# Side-chain preferences at a helical site on a Bacillales DUF3800 protein

A phenylalanine just beyond a pair of prolines marked the centre of the site studied on this target, a DUF3800 domain-containing protein from Bacillales. The binder was a 63-residue minibinder with three helices. Nothing was measured in the laboratory: the structures and the effects on binding were all computed predictions.

Target sequence: MFYIDESGSIPKFFSRKYKYRFFVIAFIHTTNPRKLRSTFKRAIGRLRKDFPDFFANLPNPDELKGSDTPPFMKLFILEKLFKATDIKIAHMVVCNQKIEQRFREQPARSFNYLVSIIMKNFPLSKEDELLLNLKIDNRNSALPSLNELEGYLYSDLVLDKQITKNVEVEYLQSDLSPNIQVADMISNIIFQYYRYQGAPFPNFNQVKKETDLVYHEGCEYLYNFLKPRLCTPFIFPPYEDAFAEVAATKIDP

Starting binder: SLTPKQKKKLRKRARKFVKENPRIRKIFVRFVFDSDDDDDDIDEETYDRIVQYAFLMLAYDYR

In silico complex, binder last:
């Protein structure tokens, strides 16, 4: 079972702004969706008990967004998920400054293509080889061909590559879907890590706030914490060294 | 990326925060132990995990 969410966007035109350099698609996989859900809900329940005022002030009391989740709460949730579940993680990180203009012009087709790359390179379970099941956050209404994804994947993965017997795609509401909320949290961790890679801190005296340095270090720590479960870390466009590094990626701190 | 000196300074602040905030320290002890196990057996590795939680909490407070 796959749960998919994204962070950032592919801008229609080239942008040099560091915060728009990357678009992230996060993929979480489990063979036991119920265990993943119960573990996440229990972790959130403990955080609600310890930090009631934080949760009372959320925009939606029924949903903790990754962008609203403090880094220390992300770490706690990840520790519970990694202890109790078989969660595996993949990502597609799009380098927006290196993609061709044609890739920006058809974002839904580009999304379907990027998803297919991950599915072809993921260590699928035996159950996935019979039915490849994708649950996707429905909040990406900016990608109008998401409804065509199932047909695209069937043609590519079932008929052409024969890595699975069938494909099913379902769009879920994140506020009703705890496992989509896990994907949202993980997509945010990956996005924040890449957003600050090579960020212009030209010297310590030019940093506007010490908090920016603390936050950057925290984002790096959280991304490195994912590595034991990060089996398919892809960057697009593909680089020879990036693919070799991804294929050889170890649990290296 | 931060220099080793900058990282050391930031971790020192996180240790100070744990020392000055016994309620937060208690919460993070429960995070690390995750049971009714005795938290009096805090070794150096466990203490480093508590300090890591405190560091990540400080990152949020200054965001």
């Amino acid at each position: 079972m796959f749960y998919i969410d994204e962070s950032g966007s592919i801008p229609k035109f080239f942008s040099r702004k560091y915060k728009y350099r990357f678009f992230v698609i996060a993929f979480i996989h489990t063979t036991n969706p119920r265990k993943l859900r119960s573990t996440f809900k229990r972790a959130i329940g403990r955080l609600r008990k310890d930090f009631p005022d934080f949760f009372a002030n959320l925009p939606n009391p029924d949903e903790l967004k990754g962008s609203d989740t403090p880094p220390f709460m992300k770490l706690f949730i990840l520790e519970k998920l990694f202890k109790a579940t078989d969660i595996k993680i993949a990502h597609m990180v799009v380098c927006n400054q290196k993609i061709e203009q044609r890739f920006r012009e058809q974002p839904a087709r580009s999304f379907n293509y990027l998803v297919s790359i991950i599915m072809k390179n993921f260590p699928l379970s035996k159950e996935d080889e019979l039915l490849l099941n994708l649950k996707i956050d429905n909040r990406n209404s900016a990608l109008p061909s998401l409804n065509e994804l199932e047909g695209y994947l069937y043609s590519d993965l079932v008929l052409d590559k024969q890595i699975t017997k069938n494909v099913e795609v379902e769009y879920l509401q994140s506020d009703l879907s705890p496992n989509i909320q896990v994907a949202d949290m993980i997509s945010n961790i990956i996005f924040q890590y890449y957003r600050y890679q090579g960020a212009p801190f030209p010297n310590f005296n030019q940093v506007k706030k010490e908090t920016d340095l603390v936050y950057h270090e925290g984002c790096e720590y959280l991304y490195n914490f994912l590595k034991p479960r990060l089996c398919t870390p892809f960057i697009f466009p593909p680089y020879e060294d990036a693919f070799a590094e991804v294929a050889a990626t170890k649990i290296d701190p | 990326s931060l220099t080793p000196k900058q990282k050391k300074k930031l971790r020192k602040r996180a240790r100070k925060f744990v020392k000055e905030n016994p309620r937060i320290r208690k919460i993070f002890v429960r995070f690390v132990f995750d049971s009714d196990d005795d938290d009096d057996d805090i070794d150096e590795e466990t203490y480093d995990r508590i300090v890591q939680y405190a560091f990540l909490m400080l990152a949020y407070d200054y965001r």

That phenylalanine, target Phe72, lay in a nonpolar patch bordered by charged residues. Each variant carried two edits to the binder and was compared with its parent, the best design up to that point.

## The Glu79 edge and the periphery

The first variant combined Y53R with D61L. Binder Tyr53 lay against target Phe72, Leu75 and Phe76 and hydrogen-bonded to Glu79 and the Phe76 backbone, whereas Asp61 had no steady partner. What the variant did to predicted binding was reduce it sharply. Arg53 reached Leu75 and formed a salt bridge with Glu79 but left both phenylalanines, and Leu61 stayed uninvolved. A charge pair was probably a poor exchange for a well-seated ring.

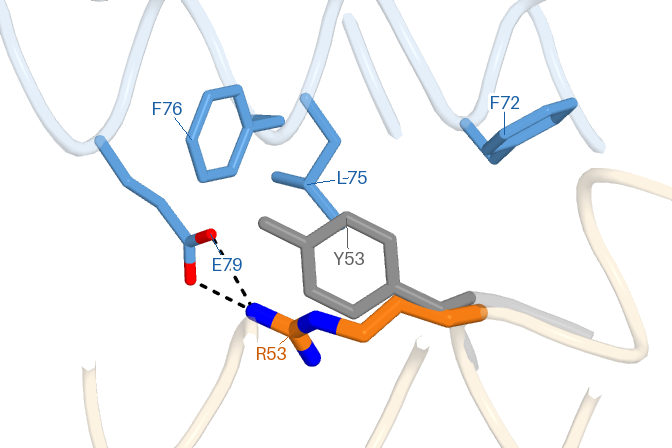
Y53R beside target Phe72, Leu75, Phe76 and Glu79, with the old side chain gray, the new one orange and target residues blue. These views use one predicted model apiece and draw its polar contacts as dashes; the description keeps to bonds found in a majority of the models.

L10V and R63K altered a leucine resting on target Val214 and an arginine that touched Tyr215 and hydrogen-bonded to the Ser67 backbone. In silico, affinity was on par with the parent's. Val10 still met Val214, while Lys63 held no lasting contact, suggesting that the terminal arginine contributed little.

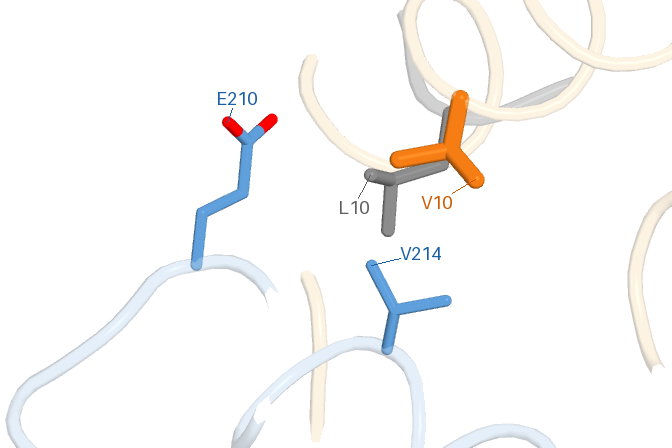
L10V near target Glu210 and Val214.

L2K was paired with D34Y. Binder Leu2 touched target Leu213 and Glu217, and Asp34 formed salt bridges with Arg46, Lys80 and Lys83. Predicted binding went down. Lys2 kept Leu213 and gained polar bonds to His216 and Glu217, but Tyr34 found no partner. Removing an acid from that basic cluster was a plausible cause, although the lysine could have contributed.

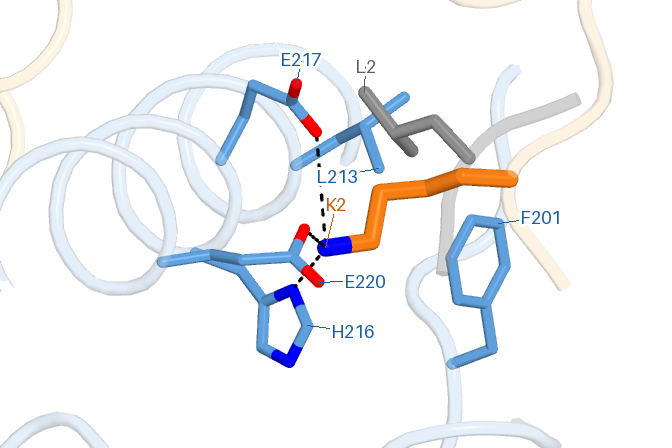
L2K near target Leu213, His216 and Glu217.

## Around Phe72 and the proline pair

F31L and Y60F changed the binder rings that covered target Leu47, Phe72 and Phe76, and Pro70 and Pro71, respectively. Their predicted effect was to weaken binding greatly. Phe60 retained both prolines, whereas Leu31 touched Phe51 and Phe76 but no longer Leu47 or Phe72. The smaller leucine probably underfilled the patch, though the missing hydroxyl at position 60 was not tested alone.

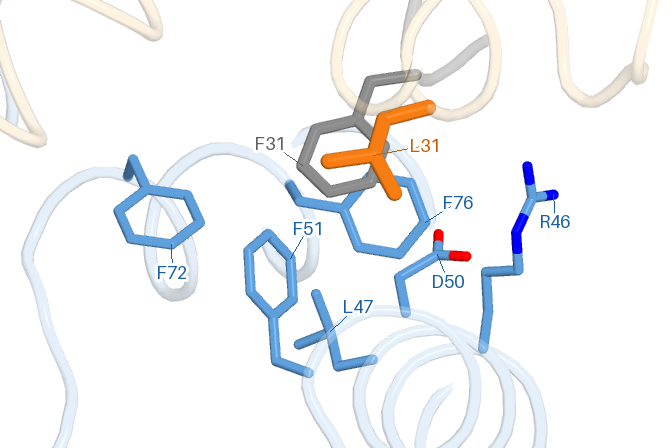
F31L among target Leu47, Phe51, Phe72 and Phe76.

Y53H replaced the tyrosine spanning target Phe72 to Glu79, and L56M the leucine nestled among Pro71, Phe72, Leu75 and Gly218. Modelled affinity fell far below the parent's. His53 still bonded to Glu79 but traded its packing against Phe72 for a backbone hydrogen bond, while Met56 extended to Tyr221 and Leu222. Binder Tyr60 also lost target Pro71. A wider reach evidently did not guarantee a better fit.

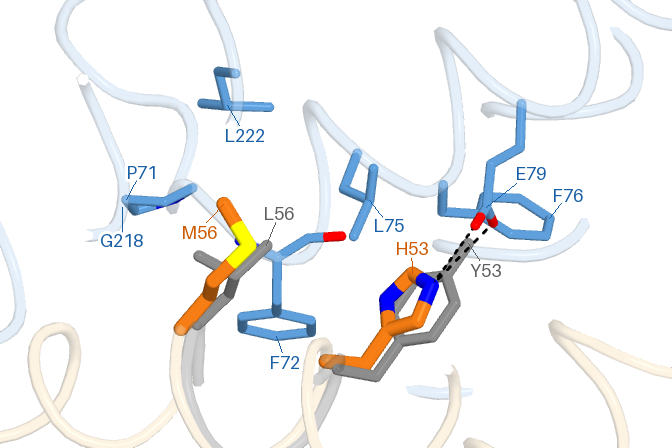
L56M and Y53H against target Pro71, Phe72, Leu75, Phe76, Glu79 and Leu222.

L56V shortened the same leucine, and A59W enlarged an alanine facing target Val214. Predicted binding dropped steeply. The complex could not be modelled reliably, so no contacts explained the result. A cavity at position 56 and crowding at 59 were both possible.

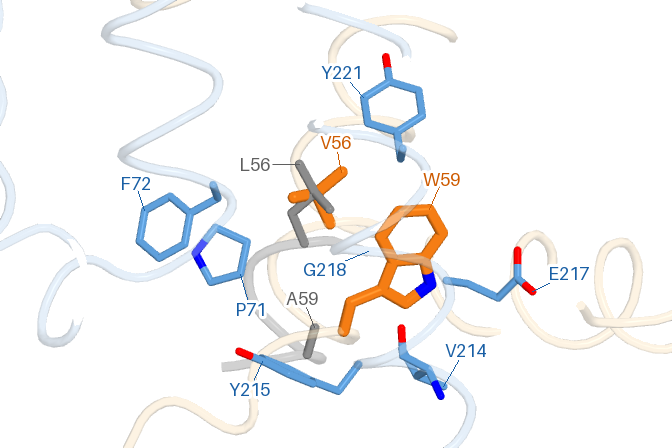
L56V and A59W near target Pro71, Phe72, Val214 and Gly218.

R13K and Y60W came next. Binder Arg13 formed a salt bridge with target Glu210, and Tyr60 covered the prolines. What this variant did to computed binding was improve it, and it became the parent. Lys13 lost the bridge, but Trp60 spread across Asp68, Thr69, Pro70, Pro71 and Tyr215. Prolines stack well against aromatic faces, so the broader indole was the likelier source of the gain.

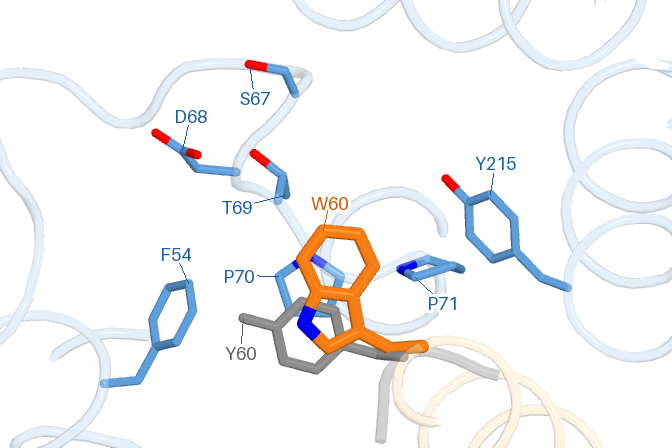
Y60W over target Asp68, Thr69, Pro70, Pro71 and Tyr215.

Y53R returned, now with M57L. Binder Tyr53 still spanned target Phe72 to Glu79, and Met57 touched Phe51 and Phe72. In silico, affinity declined severely. Arg53 again kept only Leu75 and Glu79, and Leu57 only Phe72. A similar loss with a different companion edit strengthened the case against arginine at 53.

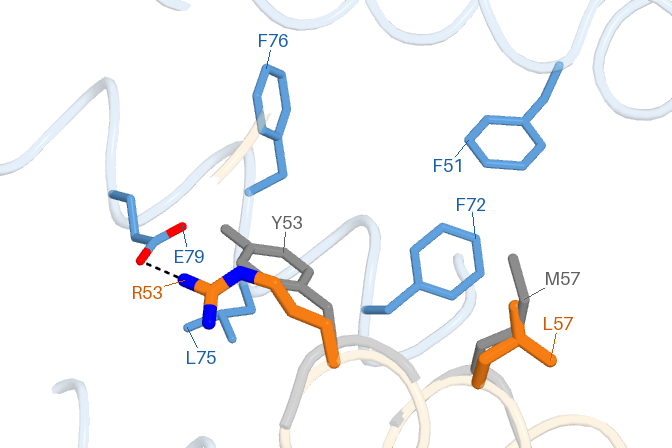
Y53R and M57L beside target Phe51, Phe72, Leu75, Phe76 and Glu79.

## The Val214 face

A59S altered the alanine on target Val214, while F31W enlarged the ring on Leu47, Phe72 and Phe76. Predicted binding stayed put, and neither edit was retained. Ser59 added Tyr215. Trp31 kept the old contacts, added Phe51 and hydrogen-bonded to Asp50, but binder Trp60 lost target Asp68 and Thr69. Position 31 apparently accepted a larger ring, with gains perhaps offset elsewhere.

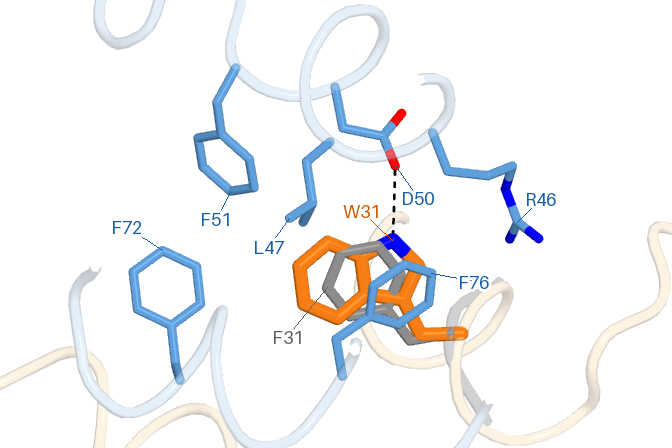
F31W among target Leu47, Asp50, Phe51, Phe72 and Phe76.

L10W replaced the leucine on target Val214, and D41E a loop residue with no steady contact. Their modelled effect was to strengthen binding, and both were carried forward. Trp10 lay along Glu210, Thr211 and Val214 and hydrogen-bonded to Glu210, while Glu41 remained unengaged. Tryptophan probably suited this partly polar surface by offering both a broad face and a hydrogen-bond donor.

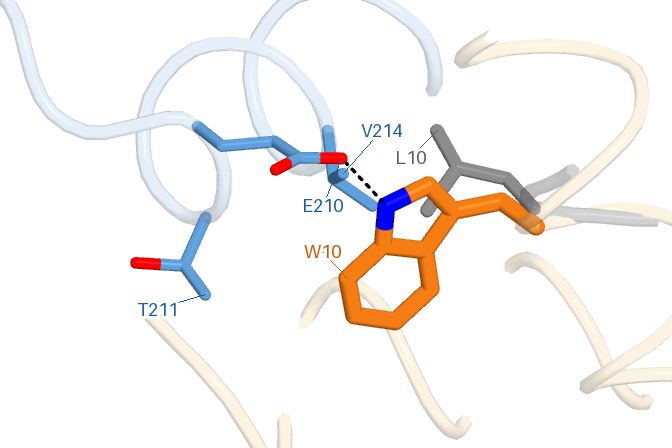
L10W against target Glu210, Thr211 and Val214.

Q52Y and A59M enlarged binder residues that touched target Tyr221 and Val214, respectively. Computed affinity declined relative to the parent. Tyr52 kept Tyr221, and Met59 added Pro71, Tyr215 and Gly218, but binder Leu56 lost target Gly218. The methionine may have intruded on space the leucine needed.

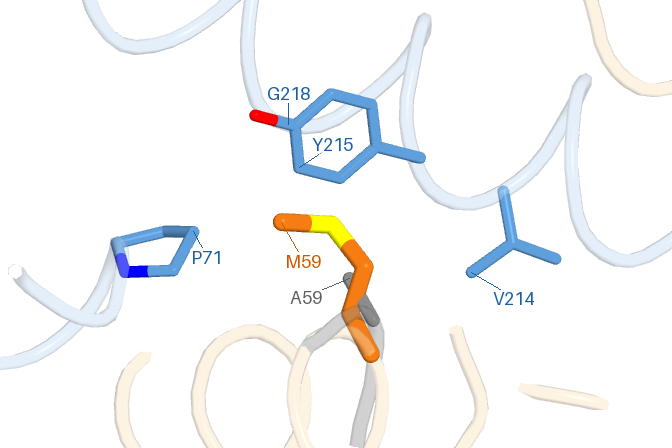
A59M among target Pro71, Val214, Tyr215 and Gly218.

A59S reappeared at the Val214 contact, accompanied by S35T in a binder loop that had no steady partner. Predicted binding held level, and the parent stood. Ser59 touched target Val214 and Thr35 stayed free, again suggesting that a small residue sufficed at 59.

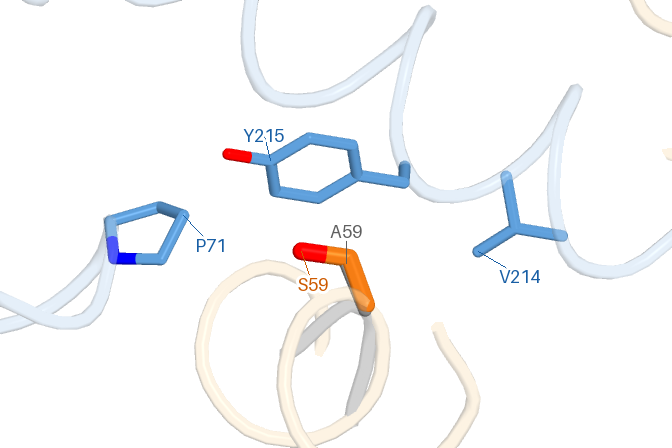
A59S near target Pro71, Val214 and Tyr215.

## The Asp50 rim and the binder's amino terminus

I27Y changed an isoleucine on target Asp50 and Phe51, and F31E the ring on Leu47, Phe72 and Phe76. What the pair did to predicted binding was reduce it drastically. Tyr27 kept its neighbours and hydrogen-bonded to Asp50. Glu31 paired with Arg46 but lost Leu47 and Phe72 and sat near the like charge of Asp50. Lost nonpolar cover and repulsion probably outweighed the new bonds.

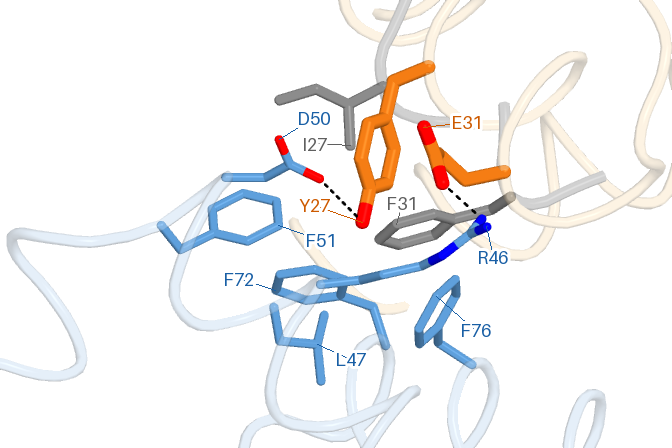
F31E and I27Y near target Arg46, Leu47, Asp50, Phe51, Phe72 and Phe76.

I24L and M57K altered an isoleucine that grazed target Phe51 and the methionine on Phe51 and Phe72. In silico, affinity matched the parent's, and the edits were dropped. Lys57 kept Phe72, presumably through its aliphatic stem, while Leu24 settled against Phe51, possibly compensating for the methionine.

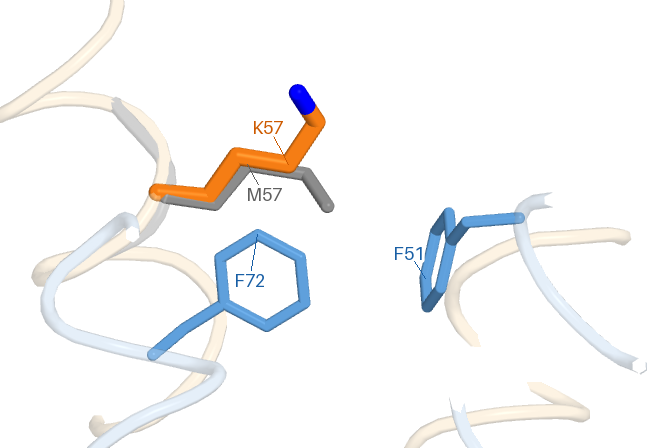
M57K beside target Phe51 and Phe72.

R30E reversed the charge of a residue whose backbone hydrogen-bonded to target Arg46, and A59Y replaced the alanine on Val214. Predicted binding went down. Glu30 kept the backbone bond but lay close to acidic Asp50. Tyr59 reached Pro71, Tyr215 and Gly218, while binder Trp60 lost target Asp68 and Tyr215. Repulsion, crowding or both could have been responsible.

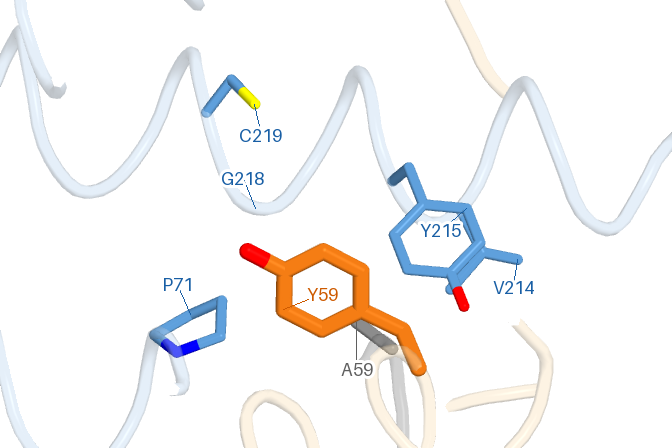
A59Y among target Pro71, Val214, Tyr215 and Gly218.

L2R and Y62L replaced a leucine now touching target Leu213, Val214 and Glu217 and a tyrosine on Thr211. Their computed effect was to weaken binding. Leu62 preserved both the packing and a backbone hydrogen bond to Thr211. Arg2, however, moved to Pro202, and binder Lys7 lost its bridge to target Glu217, suggesting that the amino terminus had been dislodged.

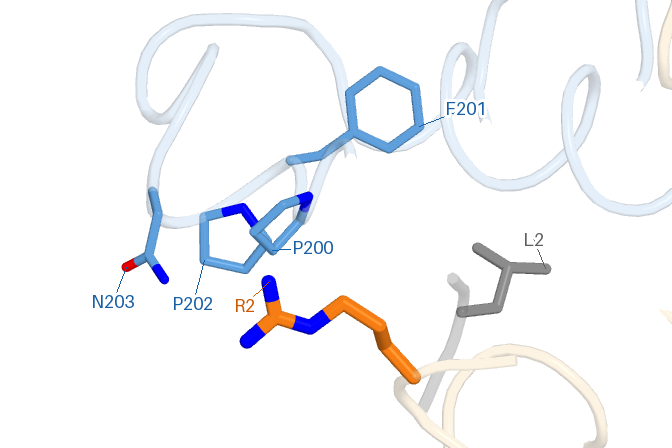
L2R near target Pro200, Phe201, Pro202 and Asn203, with the old binder laid onto the new pose.

I27H changed the isoleucine on target Asp50 and Phe51, and L56I the leucine among Pro71, Phe72, Leu75 and Gly218. Modelled affinity fell far short of the parent's. No dependable arrangement emerged, leaving the cause uncertain. Isoleucine, like the earlier valine, branches close to the backbone, which may have been awkward at 56.

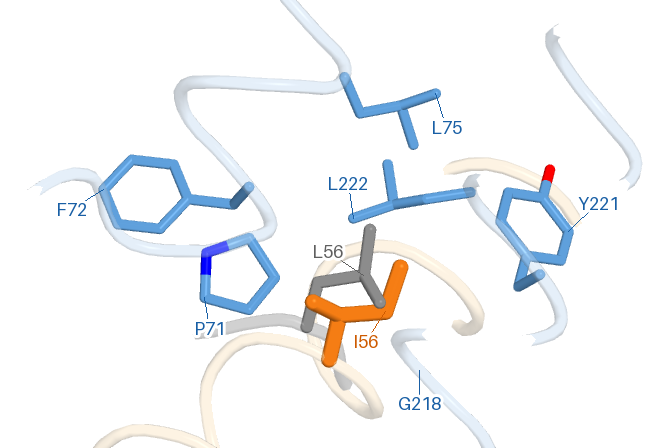
L56I near target Pro71, Phe72, Leu75 and Gly218.

L2F and I27V revisited the leucine on target Leu213, Val214 and Glu217 and the isoleucine on Asp50 and Phe51. Predicted binding was essentially unchanged, so the parent remained. Both replacements kept those neighbours, and the Phe2 backbone hydrogen-bonded to Glu217. These outer positions seemed to tolerate some variation in nonpolar size.

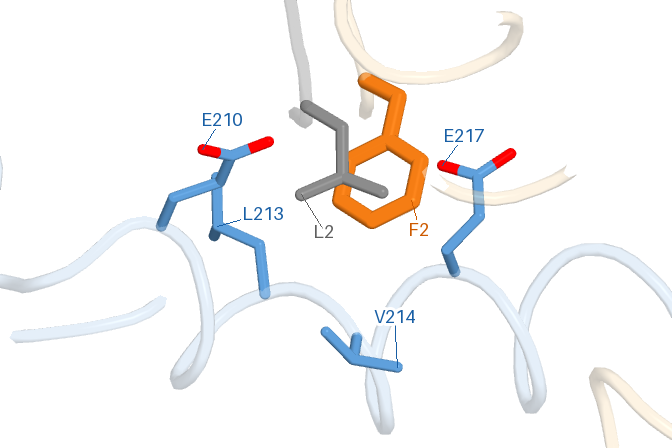
L2F near target Leu213, Val214 and Glu217.

## What the target asks of a binder

The best design carried L10W, R13K, D41E and Y60W. It had a confidently modelled interface and was predicted to bind better than the starting binder.

Final binder: SLTPKQKKKWRKKARKFVKENPRIRKIFVRFVFDSDDDDDEIDEETYDRIVQYAFLMLAWDYR

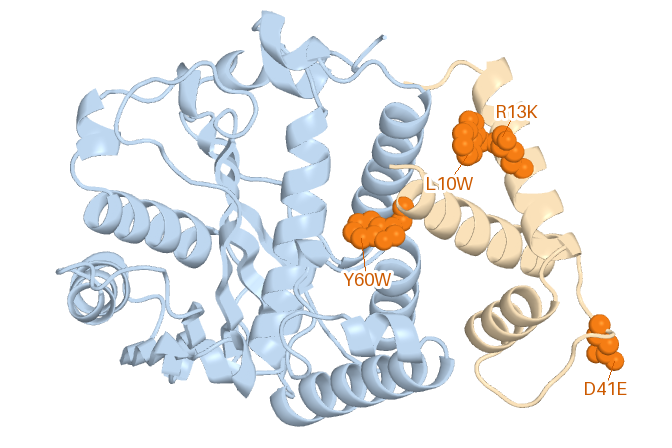
The final complex, with the target pale blue, the binder pale orange and side chains that differ from the start as orange spheres.

Because edits came in pairs, individual preferences remained inferences. The predictions favoured a binder core of phenylalanine or tryptophan at 31, tyrosine at 53 and leucine at 56, together covering the patch around target Phe72. On the flanks they favoured tryptophan at 60, over the target's prolines, and at 10, beside its Glu210 and Val214. They also supported alanine or serine at 59, nonpolar residues at 2 and 27, and an acid at 34 facing target Arg46, Lys80 and Lys83.

The predictions argued against smaller or charged replacements for the core rings, departures from leucine at 56, bulk at 59, basic residues at 2 and acids near target Asp50. New salt bridges did not appear to repay the loss of close aromatic packing.